# Designing a minibinder for an SMI1/KNR4 family protein

Target, an SMI1/KNR4 family protein: MLMRGQRTDLRIYRDVVRDSHVPEESTTWLSPWAVAGEDWAAQFAIGLQLPHVWRAWHENPDAEGVDSRLWLAGTDAISWAAVDLDERTGDHFTVWEHGPRRLWEAVEAAYGWWCEAGRPGPERFGMTVAPDGAHVPWLDTPDSPVPVLL

Starting binder: MNEDLNEFFSAALKIMRKLYKDSKNGSENFLYYFFKAFDILQSDKEERKEELEELLEELEDEFDDEDEDFRFEDDGGKILIKEIKKLIDKF

The predicted pose of the binder on its target:
Amino acid sequence: MLMRGQRTDLRIYRDVVRDSHVPEESTTWLSPWAVAGEDWAAQFAIGLQLPHVWRAWHENPDAEGVDSRLWLAGTDAISWAAVDLDERTGDHFTVWEHGPRRLWEAVEAAYGWWCEAGRPGPERFGMTVAPDGAHVPWLDTPDSPVPVLL
Amino acid sequence: MNEDLNEFFSAALKIMRKLYKDSKNGSENFLYYFFKAFDILQSDKEERKEELEELLEELEDEFDDEDEDFRFEDDGGKILIKEIKKLIDKF
């Protein structure tokens, strides 16, 4: 998917990342395609758990030197992560991560919760705005809230 | 206002469930707009109205795109536009 208008925003984060931050480098067994590709159920479940995160990748990943990466950026303008889309040495992917929100770590936790819940489809989720104004995503019933990772 | 937000999410989730049932991966645009609305609506700030108006403009431009491969289904997109307009009128 190419996100119009956000392509410019991705370049801004890339430039800031390149010039001002040294990220932590690690590896992950979770495919970035869980949040960048074709699995709607996973993407929806992760999205409910991880608000205020913008994501992008190029339709043509070799254009403009993006290195075939999935990018995550927090709306705090500080937190970001990048994951190689094509780097698969043995069954893992390279991750670069910076900032207080630990965005890729949060994606892994959100995916793990979804798997432990039995990989529920989108039809099992709901949303309730509580009397105090809190937005509460839930699974099956409003009494079973989905964890929200800030 | 909380009832209006609950009605919005109920309607939006109905659209999402139908799209998922009918076309498993044809609606990444819906997820984009749903989660942008979700993020906007969690704020108590006055700019929620302005941010929703900007989102609505973006959505209406996408809905009017003549490239059929990248549009919402007509009914789903129309319903989402209508629901966002209803929320904007309540702010």

All structures and binding outcomes here come from computation, and none is a measurement.

## Helix 3 and the region around target W40 and F44

Step 1. What does E58→V, in the binder's third helix, do to the starting design?

Result: The modelled interface deteriorates sharply, so the starting design remains the incumbent. Neither side chain keeps contact with the target. Elsewhere, binder N6 loses its hydrogen bond to the target V129 backbone, and binder F9 shifts from target V129 and H135 toward L48 and G126. Valine favors helices less than glutamate does, so the effect may be indirect.

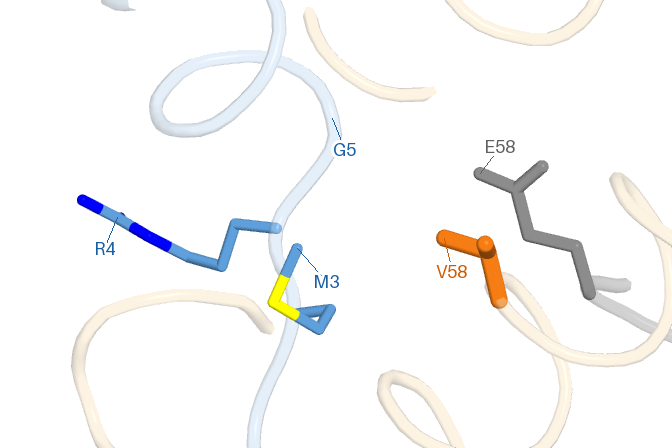
E58→V near target M3, R4 and G5, with the old side chain gray, the new one orange and target residues blue. In every panel, a dashed line is a polar contact in that particular model; the text counts only contacts that most of the models share.

Step 2. How does the binder fare with L13→F, L31→Q, F35→N and E62→K together?

Result: The predicted loss is large, and the model cannot place the binder reliably. In the incumbent, binder L13, L31 and F35 all lie against target F44, while binder E62 forms a salt bridge with target R4. Making a nonpolar cluster polar and reversing a paired charge are both plausible causes, but this step cannot separate the mutations.

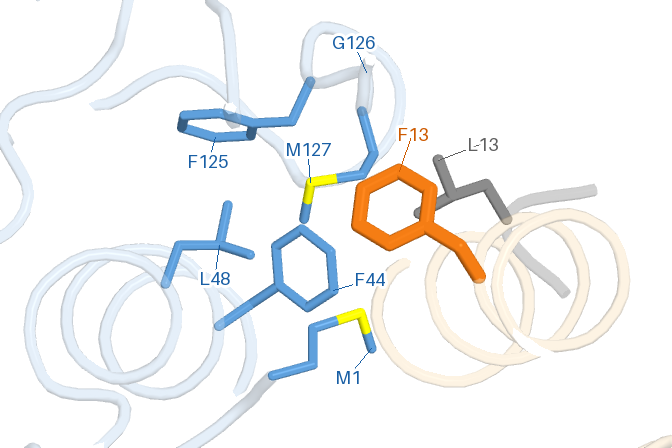
L13→F with target F44, L48, F125, G126 and M127.

Step 3. What follows from K24→M in helix 2?

Result: The binder is predicted to bind much more weakly. The lysine only grazes target W40, and the methionine finds no lasting partner, so local contacts do not explain the loss. Farther away, binder N2 and N6 lose hydrogen bonds to the target backbone at P131 and V129.

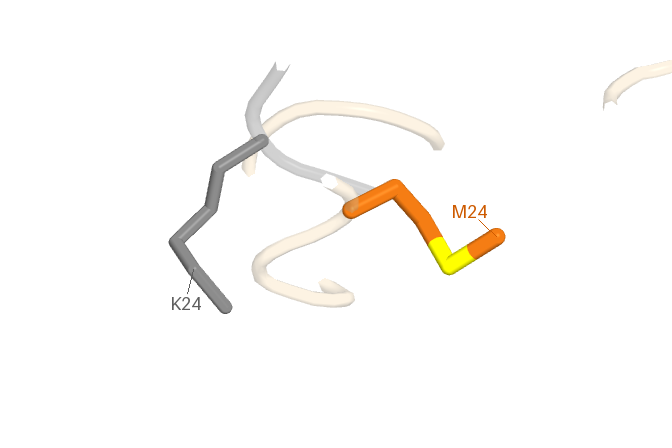
K24→M, with no target residue close enough to be drawn.

## Side chains around target M127

Step 4. What happens with F38→R in helix 2?

Result: The modelled interface improves, and this design becomes the incumbent. The phenylalanine rests on target M127, whereas the arginine hydrogen bonds to the backbone of target G47 and lies against P51. Arginine probably suits this spot because its long stem can cover a proline while its tip donates to a backbone carbonyl. Binder Q42 also gains a hydrogen bond to target H52, while binder L41 loses its backbone bond to target H135.

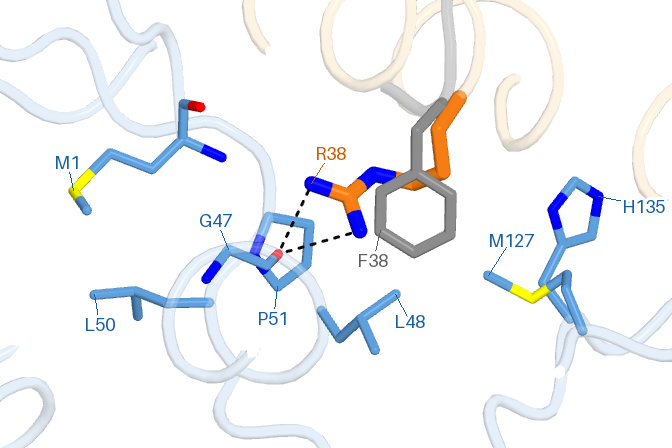
F38→R with target G47, L48, P51, M127 and H135.

Step 5. With R38 in place, what does F9→Y in helix 1 do?

Result: Predicted binding is about the same, and the incumbent stays. Both rings sit against target M127, V129 and H135, and the tyrosine adds a hydrogen bond to H135. That bond may only repay the cost of taking the hydroxyl out of water.

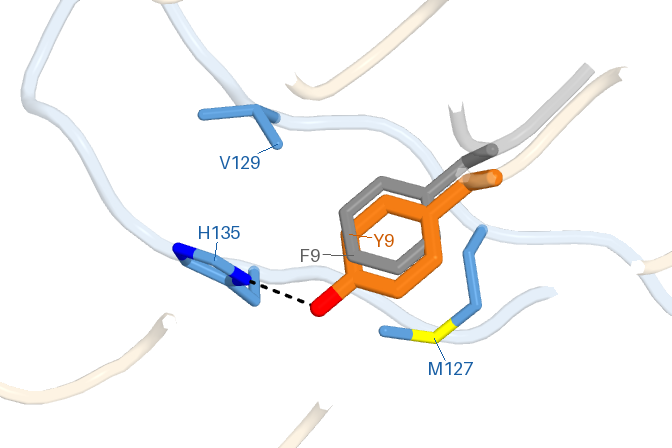
F9→Y with target M127, V129 and H135.

Step 6. What comes of combining L5→K, L13→F, F35→L and R38→F?

Result: By the model, this design is far less likely to bind. Binder K5 keeps the leucine's contact with target V129 and adds H135, while binder F13 extends to target F125 and M127. However, binder L35 retains target G47 but loses F44 and L48, and binder F38 trades the arginine's contacts for target M127. Undoing step 4 probably contributes, as may the smaller side chain at 35, though no mutation is isolated here.

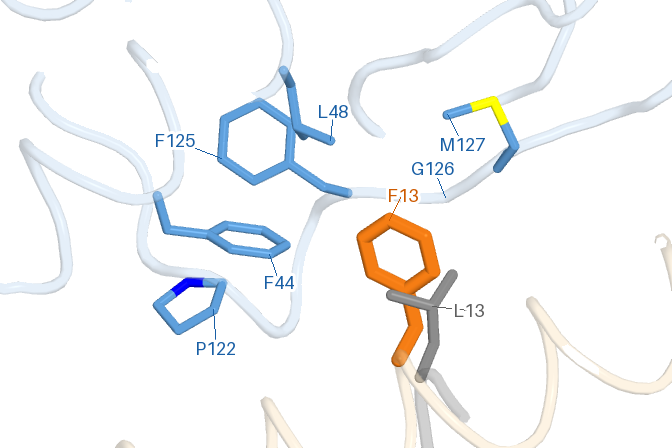
L13→F with target F44, F125, G126 and M127.

Step 7. How do F9→D, M16→R, Y32→F and Y33→L affect the incumbent?

Result: The modelled interface deteriorates greatly, leaving no trustworthy arrangement of the two chains. Before the mutations, binder F9 covers target M127, V129 and H135, and binder M16 meets target W40, F44 and P122. Binder Y32 touches target L2, while Y33 has no regular partner. Placing charges on largely nonpolar surfaces is the likeliest problem, although the blame cannot be assigned to one mutation.

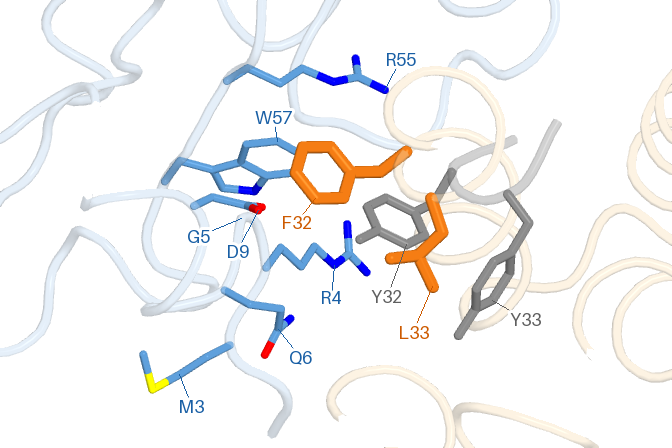
Y32→F and Y33→L near target M3, R4, R55 and W57.

## Near the target's N terminus

Step 8. What is the effect of F70→Y, in a binder loop?

Result: The prediction hardly moves, so the mutation is not kept. The phenylalanine makes no persistent contact, and the tyrosine merely brushes target R4. The loop seems too peripheral for a hydroxyl to matter.

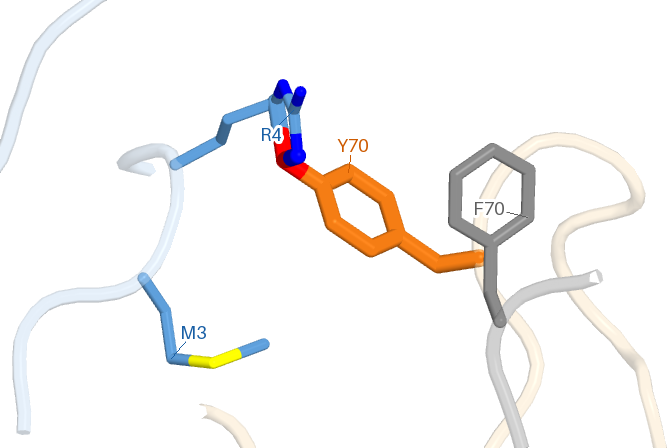
F70→Y near target M3 and R4, with the old binder laid onto the new pose.

Step 9. And E28→Y, in helix 2?

Result: There is no clear predicted gain or loss, and the incumbent stands. The glutamate skims target M3, W40 and W57, whereas the tyrosine settles against M3. Covering a residue so near the chain's end, which may be mobile, appears to add little.

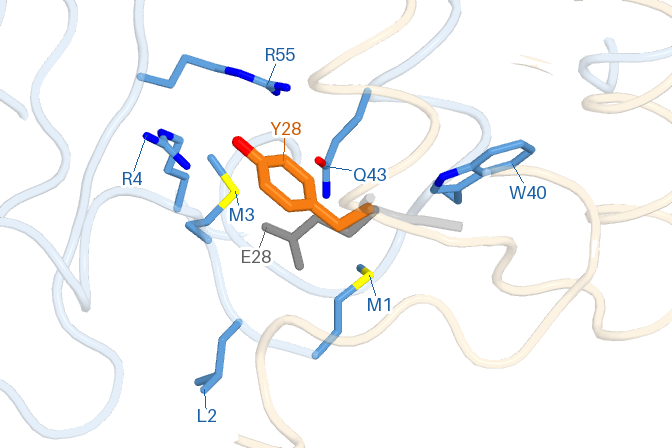
E28→Y with target M3, W40 and R55.

## Across helices 1 and 2

Step 10. What do F9→Y, M16→A, S27→M and K36→R do together?

Result: The design is predicted to bind more tightly and becomes the incumbent, carrying all four mutations forward. Binder Y9 again hydrogen bonds to target H135. Binder A16 gives up the methionine's contacts with target W40 and P122 and only grazes F44. Binder M27 replaces the serine's hydrogen bonds to target W40 with purely nonpolar contact, and binder R36 lies on target W54, which the lysine scarcely reaches.

Methionine and arginine both pair well with tryptophan rings, and the smaller residue at 16 may leave room for M27. These are only inferences. F9→Y alone is neutral in step 5, so the gain probably needs at least one of the other mutations.

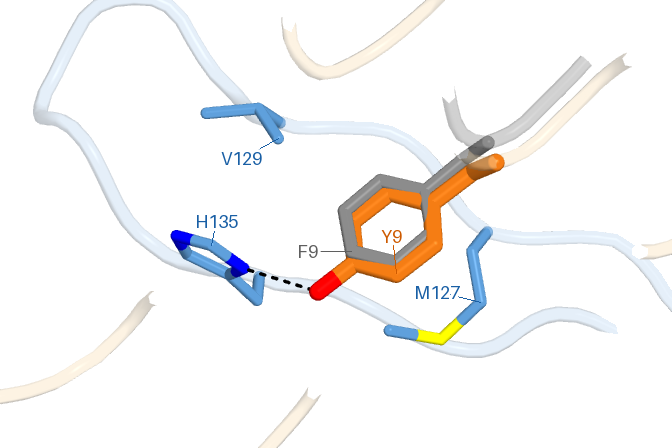
F9→Y with target M127, V129 and H135.

Step 11. How does this incumbent respond to Y9→F, K24→I, E28→L and D39→S?

Result: A large predicted loss follows. Binder F9 keeps the ring contacts without the hydrogen bond, I24 just reaches target E38, and binder L28 meets target W40 as the glutamate does. Binder D39 lies against target P51 and H52 and hydrogen bonds to the H52 backbone; serine loses all this and only brushes target T75. That makes position 39 a suspect, but so is 24, given step 3.

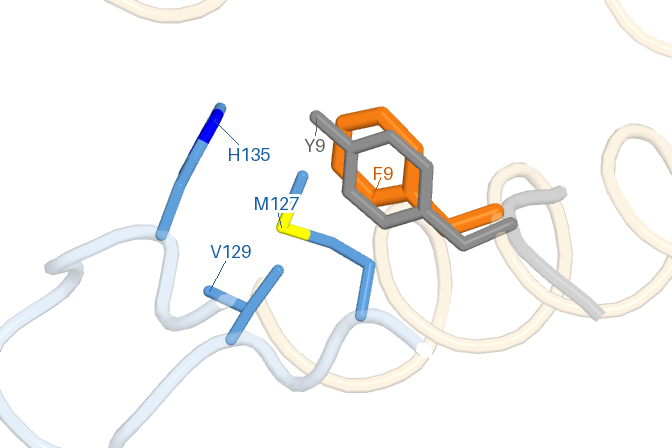
Y9→F with target M127, V129 and H135.

Step 12. What does F34→M in helix 2 bring?

Result: The modelled interface is about as good as before, and the incumbent keeps F34. Either side chain rests on target F44, which suggests that a flexible nonpolar group can stand in for the ring here.

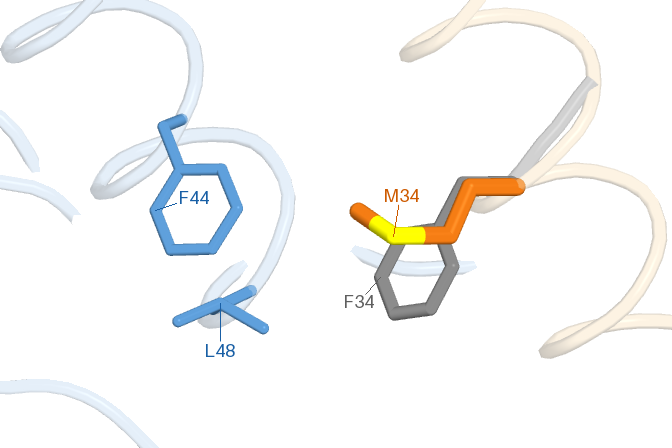
F34→M with target F44 and L48.

Step 13. What happens when L5→I, Y20→L, K24→S and D39→P are combined?

Result: The model makes binding much less likely. Binder I5 keeps target V129 and adds H135, binder L20 keeps target W40 and P122 but loses A41, and binder S24 grazes target W40. Binder P39 loses the aspartate's hold on target P51 and H52, and proline, lacking a backbone NH, may also distort helix 2. As in step 11, positions 24 and 39 change together, so their effects remain entangled.

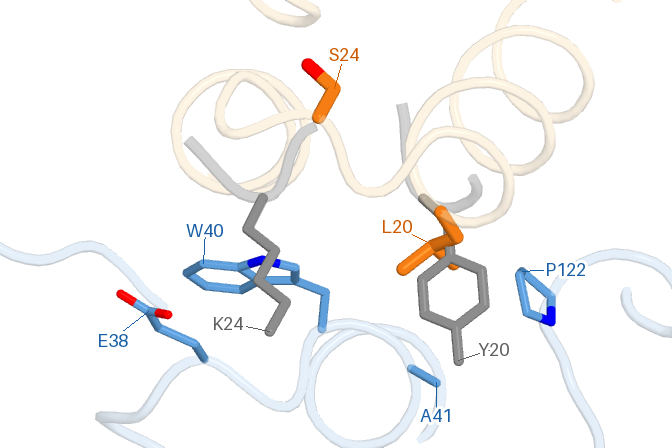
Y20→L and K24→S with target E38, W40, A41 and P122.

## The rim of the interface

Step 14. What does N2→Q do at the start of helix 1?

Result: Predicted binding holds roughly level, and N2 stays. Both residues touch target V129, while the hydrogen bond moves from the backbone of target A130 to that of V129. Either amide seems able to find a partner on this strand.

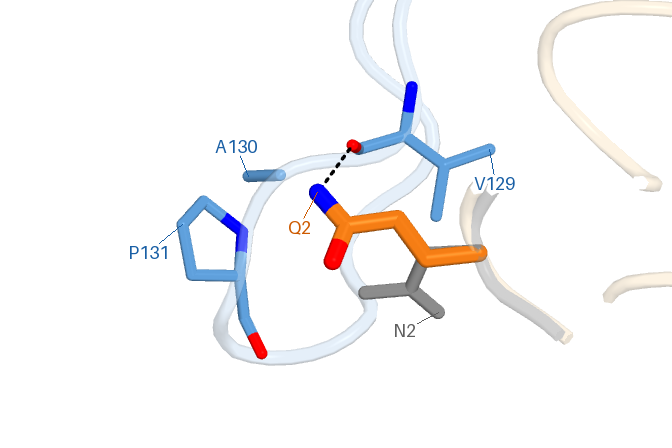
N2→Q with target V129, A130 and P131.

Step 15. How does E28→N compare with the incumbent?

Result: The two are about equally likely to bind, by the model, so nothing is carried forward. Asparagine touches target W40 just as glutamate does, although binder R36 loses contact with target W54. Together with step 9, this suggests that position 28 does not need a negative charge.

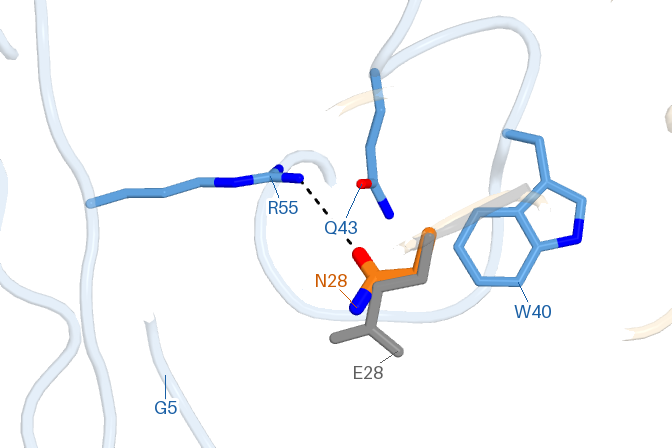
E28→N with target W40, Q43 and R55.

Step 16. What about Y32→D, in helix 2?

Result: The modelled interface neither improves nor deteriorates appreciably, and the incumbent is retained. The tyrosine has only glancing contact with target W54, and the aspartate has equally light contact with target M1 through R4. The position is probably exposed enough to accept a charge.

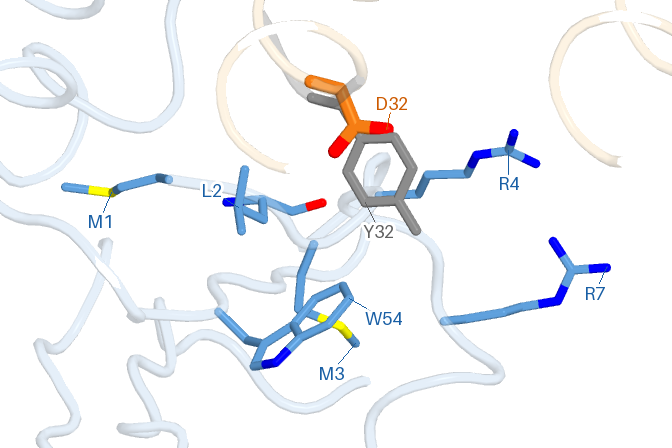
Y32→D with target M1, L2, M3, R4 and W54.

Step 17. What follows from R36→I, also in helix 2?

Result: The prediction is essentially unchanged, and R36 is kept. Isoleucine lies against target W54 as arginine does, so this contact apparently does not depend on a positive charge.

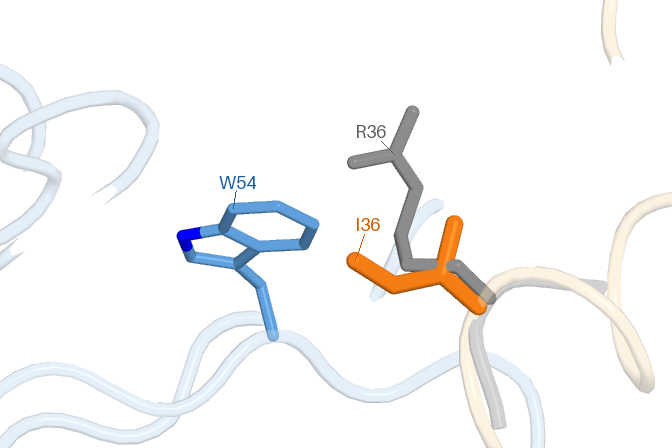
R36→I with target W54.

## The whole interface

The best design is the one from step 10. It carries F9→Y, M16→A, S27→M, K36→R and F38→R, has a confidently modelled interface, and is predicted to bind more tightly than the starting binder.

Final binder: MNEDLNEFYSAALKIARKLYKDSKNGMENFLYYFFRARDILQSDKEERKEELEELLEELEDEFDDEDEDFRFEDDGGKILIKEIKKLIDKF

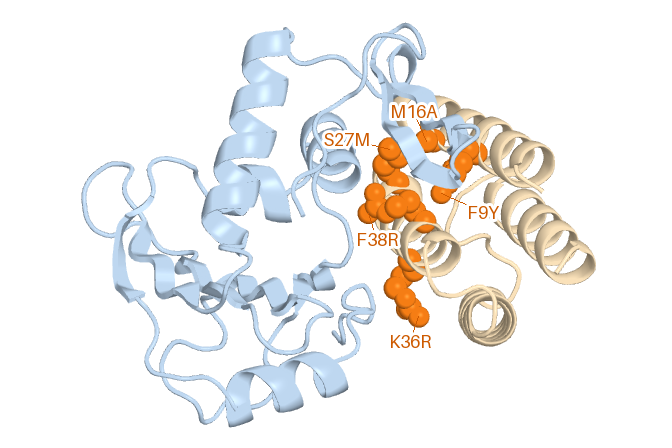
The final complex, with the target pale blue, the binder pale orange and the side chains that differ from the start as orange spheres.

The predictions favor two helices presenting a nonpolar face to the target. Binder L13, L31, F34 and F35 gather around target F44, with methionine also acceptable at 34, while binder Y20 and M27 cover target W40. An aromatic ring at binder position 9, phenylalanine or tyrosine, spans target M127, V129 and H135, and binder L5 adds cover on V129.

Around this face, the predictions favor polar side chains that reach the target's backbone: binder N2 and N6 at target A130 and V129, binder R17 at target F125, binder D39 at target H52, and binder R38 at target G47. That last arginine is the only single mutation to give a predicted gain. Binder positions 2, 28, 32, 36 and 70 tolerate the replacements tried singly.

The predictions disfavor K24→M and E58→V, even though both positions make little or no contact. They also argue against putting charged or polar groups at 9, 16, 31 and 35, shrinking F35, enlarging L13 or replacing D39, though those warnings rest on combined mutations and are less certain.